Designing a nanobody against bacterial aspartate 1-decarboxylase

A leucine stands out on a strand near the C-terminus of bacterial aspartate 1-decarboxylase, a hydrophobic residue in a site rich in lysine and arginine. This enzyme is the target, and the binder is a nanobody. All structures and binding effects here are computed, not measured.

Target: MLREMLGGKIHSATLTETRLDYEGSCAVDRDLLDAAGIAVYERVHIYNINNGNRLDTYAIPAKRGSGKIGLNGAAARLGQAGDKVIIASYVQISDEELPKHRCKVVLVDGRNRVTKLISHKSERPK

Starting binder: QVQLAETGGGLVQPGGARTLSCAASESVSSFLVAGWYRQAPGKPRELVAEIYDEGGTFYGDSLKGRFTISRDNAANTVNLQMNNLAPEDTALYYCNATLVRNGRLLKYWGQGTQVTVSS

Predicted structure:
Amino acid sequence: MLREMLGGKIHSATLTETRLDYEGSCAVDRDLLDAAGIAVYERVHIYNINNGNRLDTYAIPAKRGSGKIGLNGAAARLGQAGDKVIIASYVQISDEELPKHRCKVVLVDGRNRVTKLISHKSERPK
Amino acid sequence: QVQLAETGGGLVQPGGARTLSCAASESVSSFLVAGWYRQAPGKPRELVAEIYDEGGTFYGDSLKGRFTISRDNAANTVNLQMNNLAPEDTALYYCNATLVRNGRLLKYWGQGTQVTVSS
């Protein structure tokens, strides 16, 4: 049996730009992607805390240390600069793999600098 | 530039124990993640253990509960206690640390310390 498990999350990051006239994607400071264990072009889910919109797209890298978080293309309609967002990636994990699975959570400040890294092991249902 | 220096390696008999220490040029309390990795000849580098500032410790799959990572703020070291050592544990052991510097998330590596378990 495969379970869809949280792989990585960047929590409450600040959206810094939107670009309607660009390919649909989410640009993310590469330091944040690496910290969350999210690959370039990996599918990500974006939850906008300010307005409640949800979307999925793929991640592309922004310059390390820039603090950039951008919504491109059609995704740009679903937020604006200054909004707080959650960026999450999910992975499919077998029951055999589940005891070894762990997620990575990245906390950031208002400039999208990493302030904490957290990891949690997966637990089987009791 | 953060410098990490591993000590505690050497020759050990099977079943023996050893503590590796990673001394840091900066406070280990500033590390978001610290860890130990190892590389045996002809094999890829593998995770031995990681310790997060807030929370858990994580260990490589092959260690079977024999190793413990800890952070010693007073000594300013990240330590790896290794018990019941076997020849397959022979490797070069590296520490690393992840921290924020000048708005960047940076990872630093030590030079490594050799642990050799006699057969």

Residues are numbered sequentially along each chain, without an antibody scheme. The leucine is target L117, initially met by binder L32, V33 and Y52. Each candidate edits the current lead, the best design so far.

Problem: If the starting binder acquires T98->L, which way does binding move?

Solution: Probably nowhere; the prediction stays flat. Threonine and leucine at this CDR3 position both only graze target L117, so the extra hydrophobic bulk seems to find little to cover. The edit is dropped.

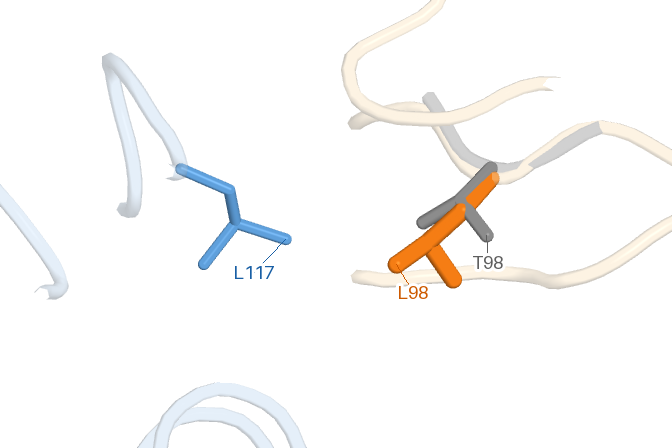
T98->L beside target L117, with the old side chain gray, the new one orange and target residues blue. Only one of the repeated predictions is pictured each time, with dashes for its possible hydrogen bonds; the description keeps to bonds found in a majority of the models.

Problem: Would D53->S + V100->T outcompete the current lead for the target?

Solution: Yes, it is predicted to. In CDR3, V100 rests against target V114, while the similarly shaped threonine hydrogen-bonds to that residue's backbone. In CDR2, D53 has no steady partner, and serine brushes target K116. Binder L32 also gains contact with V114. The hydrogen bond may help, but neither edit is tested alone. Both are carried forward.

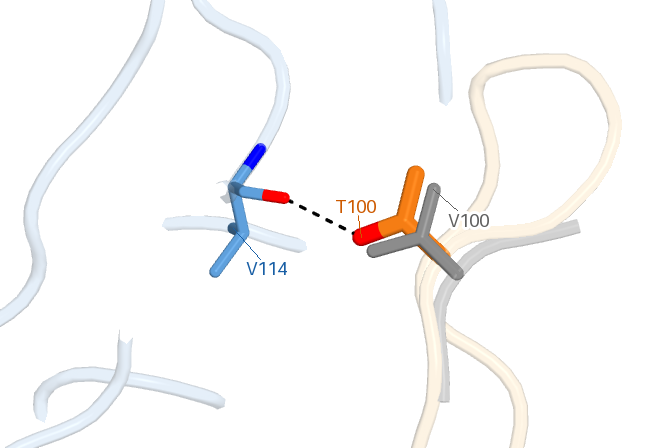
V100->T beside target V114.

Problem: Is Y52->D favourable or unfavourable for binding?

Solution: Favourable, in the prediction. The CDR2 tyrosine lies across target L117, I118 and S119. Aspartate keeps the I118 contact and hydrogen-bonds to the S119 backbone. Binder S53 now settles against target K116 and pairs backbone to backbone with L117, although binder F58 loses target H120. The shorter side chain plausibly lets CDR2 draw up to the strand. This candidate becomes the current lead.

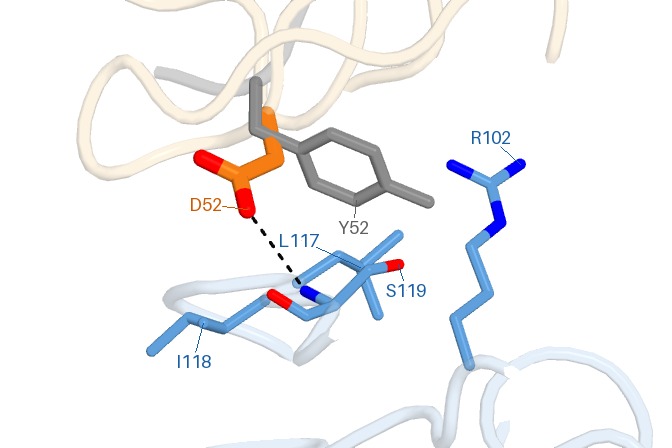
Y52->D with target R102, L117, I118 and S119.

Problem: Suppose the current lead acquires D52->S. Where does binding go?

Solution: Sharply downward, the prediction says. Serine merely skims target L117, giving up aspartate's I118 contact and S119 hydrogen bond. Binder S53 also loses its hold on target K116 and L117. Smallness alone is apparently insufficient, and the carboxylate may anchor the loop. D52 stays.

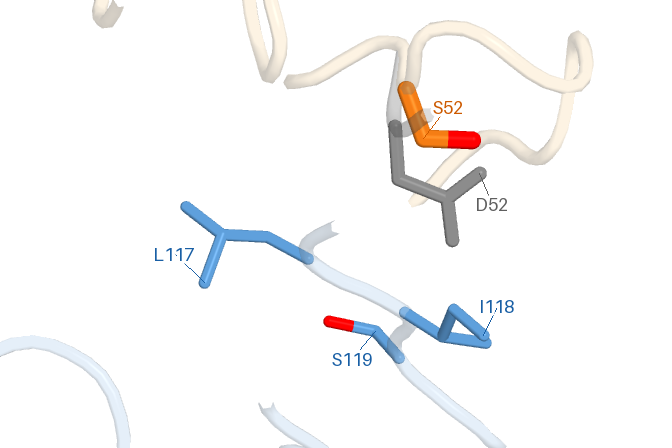
D52->S with target L117, I118 and S119.

Problem: Would the G103->F candidate outcompete the current lead?

Solution: Plausibly not; they are modelled as evenly matched. The CDR3 glycine lightly touches target D31, G65 and R113, while phenylalanine lies against G65, R111 and R113. The contacts do not explain why this added packing brings no gain. The edit is not kept.

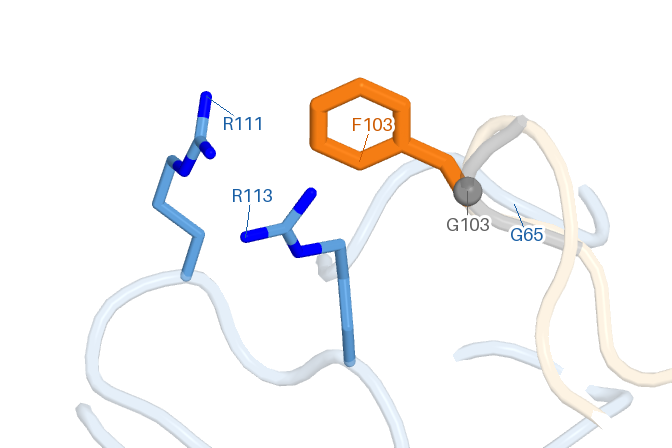
G103->F with target G65, R111 and R113.

Problem: Does G103->R favour or disfavour binding?

Solution: Neither; it is predicted to be neutral. Arginine replaces glycine's faint contacts with a firmer one to target R113, bringing positive charges together. Contact and repulsion may cancel, or the position may matter little. Glycine remains.

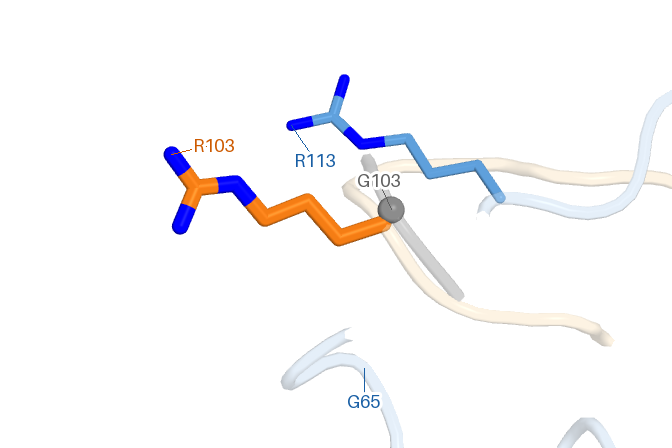
G103->R with target G65 and R113.

Problem: If the current lead takes on R104->Y + L105->E, which way does binding move?

Solution: Far downward, by prediction. In CDR3, R104 forms a salt bridge with target D31, despite lying against the like-charged R64. Binder L105 hydrogen-bonds to D31 through its backbone and nestles against target A35 and V114. The edited binder cannot be placed reliably, so its contacts are unknown. Losing the bridge and putting charge on a hydrophobic patch could each be costly. Both edits are discarded.

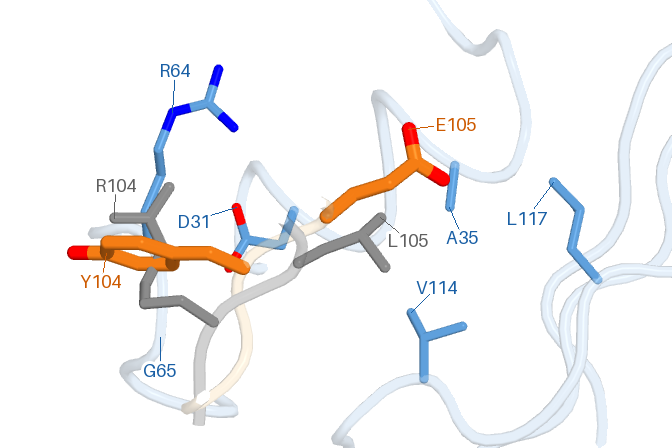
R104->Y + L105->E with target D31, A35, R64, G65, V114 and L117.

Problem: Would T98->R + R104->G beat the current lead to the target?

Solution: No, it is expected to lose heavily. Glycine gives up the salt bridge to target D31, barely reaching D31 and G65. R98 grazes target L117, as threonine does, and also A35. Binder D61 loses its packing with target K100, and binder L105 with A35. The missing bridge is a likely cause, though R98 may contribute. Neither edit is kept.

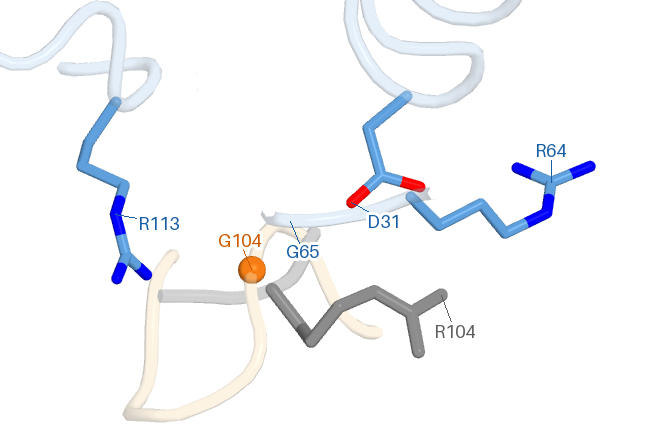
R104->G with target D31, R64, G65 and R113.

Problem: Is D52->Y + R101->V favourable or unfavourable?

Solution: Strongly unfavourable, as computed. Tyrosine again spans target L117 to S119, but the S119 hydrogen bond disappears, along with binder S53's K116 contact and backbone pairing with L117. CDR3 position 101 has no steady target contact with either residue. The earlier Y52->D result points to tyrosine, although an indirect cost from valine remains possible. The current lead stands.

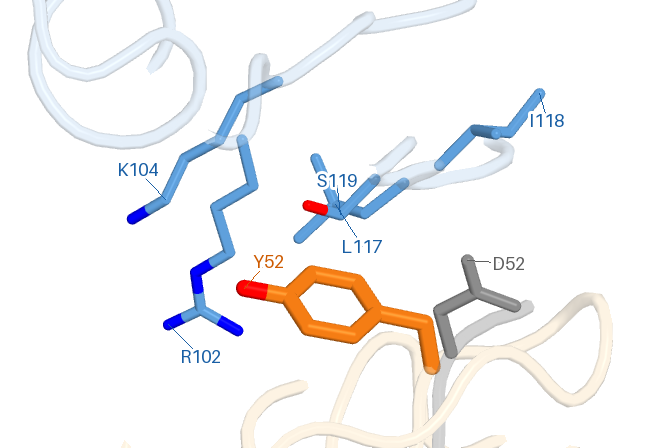
D52->Y with target R102, K104, L117, I118 and S119.

Problem: Imagine the current lead with N102->H. Which direction does binding take?

Solution: Probably none; predicted binding is level. Neither asparagine nor histidine at this CDR3 position engages the target consistently, which fits the result. The edit is set aside.

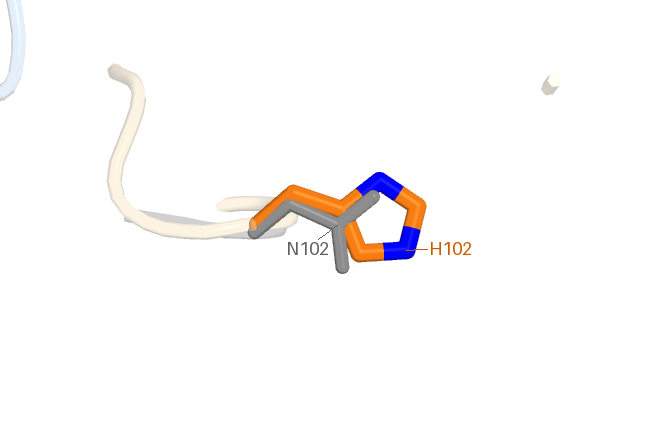
N102->H, with no target residue near enough to draw.

Problem: Would the T98->V candidate outcompete the current lead?

Solution: Plausibly not; the prediction is about even. Valine swaps threonine's hydroxyl for a methyl group and keeps the same glancing contact with target L117. As with leucine, added hydrophobicity seems to buy nothing, and T98 stays.

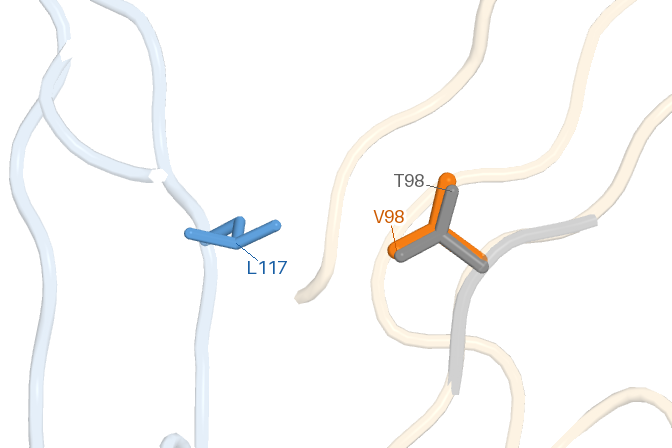
T98->V beside target L117.

Problem: Does L32->E help or hinder binding?

Solution: It is predicted to hinder it greatly. This CDR1 leucine covers target V114, T115 and L117, and with glutamate no dependable binding arrangement emerges. Burying a carboxylate on this largely nonpolar surface would probably strip away its water without supplying a partner. L32 is retained.

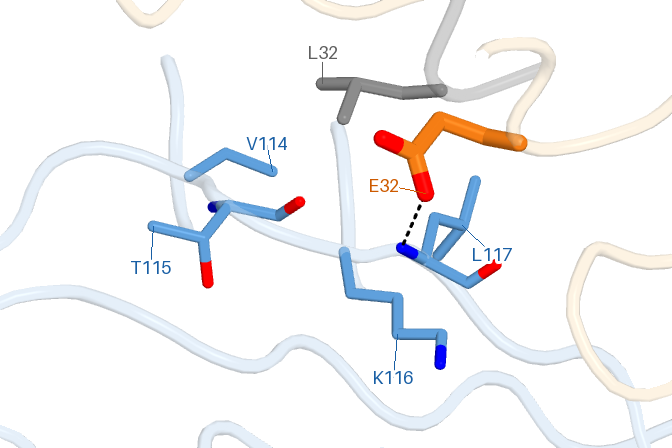
L32->E with target V114, T115, K116 and L117.

Problem: If the current lead acquires D52->V + G103->D, where does binding move?

Solution: Steeply downward, in the prediction. D103 turns glycine's light touch on target R113 into a salt bridge. V52 touches target S119 but loses the hydrogen bond there and the I118 contact. The K116 contact and L117 backbone pairing pass from binder S53 to E54, and binder V33 leaves L117. CDR2 appears to slip along the strand, which may outweigh the new bridge, though the edits are not separated. Both are dropped.

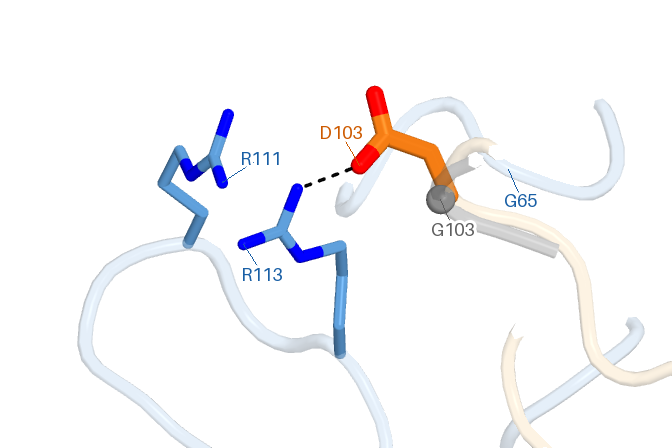
G103->D with target G65, R111 and R113.

Problem: Would T98->L + T100->N outcompete the current lead?

Solution: Plausibly not; their computed binding is similar. Position 98 still only skims target L117, and binder L32 loses contact with it. Asparagine, like threonine, hydrogen-bonds to the target V114 backbone, suggesting that either polar side chain can serve. The current lead is unchanged.

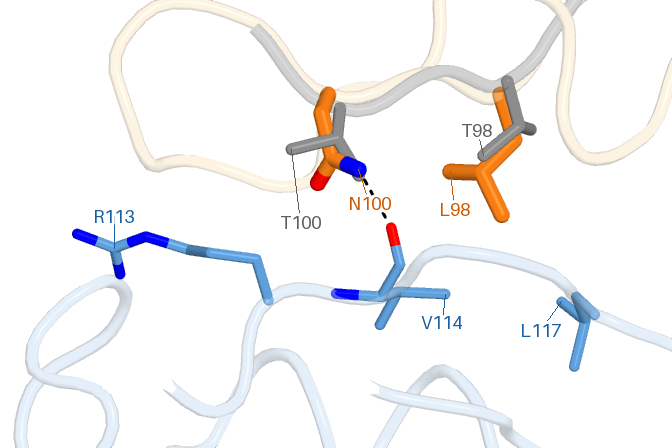
T98->L + T100->N with target R113, V114 and L117.

Problem: Is F58->V favourable or unfavourable for binding?

Solution: Very unfavourable, as modelled. The CDR2 phenylalanine stretches across target R102, S119 and K121, whereas valine reaches only R102. Binder E50 also loses its salt bridge to R102, D52 its hydrogen bond to S119, and S53 its contact with target K116. The broad ring seems to brace the surrounding interactions. F58 stays.

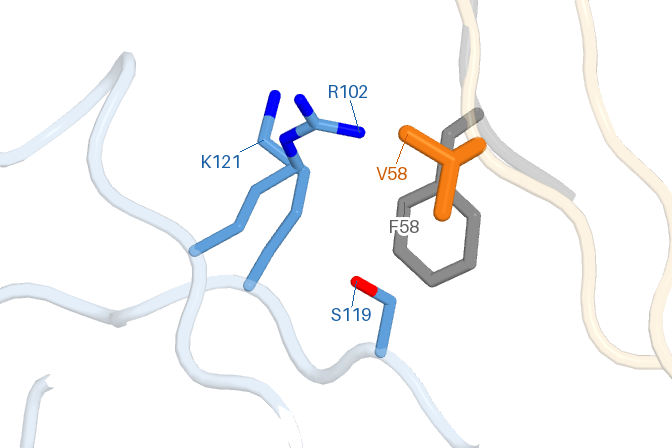
F58->V with target R102, S119 and K121.

The best design overall carries Y52->D + D53->S + V100->T. It is predicted to bind far better than the start, with a confidently modelled interface.

Final binder: QVQLAETGGGLVQPGGARTLSCAASESVSSFLVAGWYRQAPGKPRELVAEIDSEGGTFYGDSLKGRFTISRDNAANTVNLQMNNLAPEDTALYYCNATLTRNGRLLKYWGQGTQVTVSS

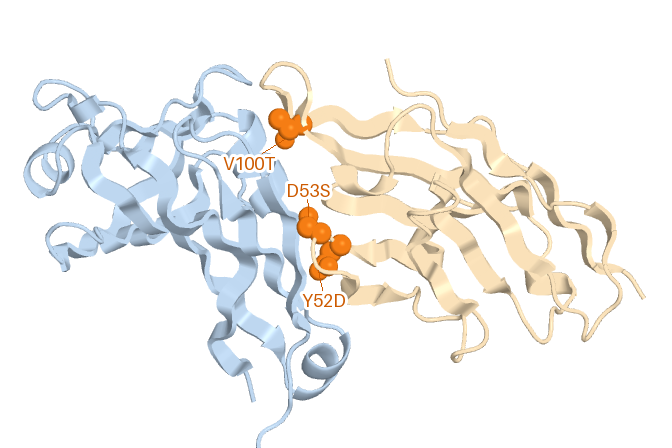
The whole final complex, with the target pale blue, the binder pale orange and side chains that differ from the start as orange spheres.

The predictions favour a binder that hydrogen-bonds to the target backbone from V114 to S119. On the binder, that means aspartate at 52, serine at 53 pairing with target L117, and a small polar residue such as threonine or asparagine at 100. They also favour hydrophobic cover from binder L32, V33 and L105, and an aromatic ring at 58. Binder R104 appears worth keeping opposite target D31. Binder E50, E54 and D61 pair with target R102, K116 and K100 respectively, though none is edited here.

The single edits tried at binder positions 98, 102 and 103 bring no predicted gain. The predictions disfavour negative charge at 32, shrinking 58 to valine, and serine or tyrosine at 52. From combined edits, and so less certainly, they also disfavour valine at 52, glutamate at 105 and the loss of arginine at 104.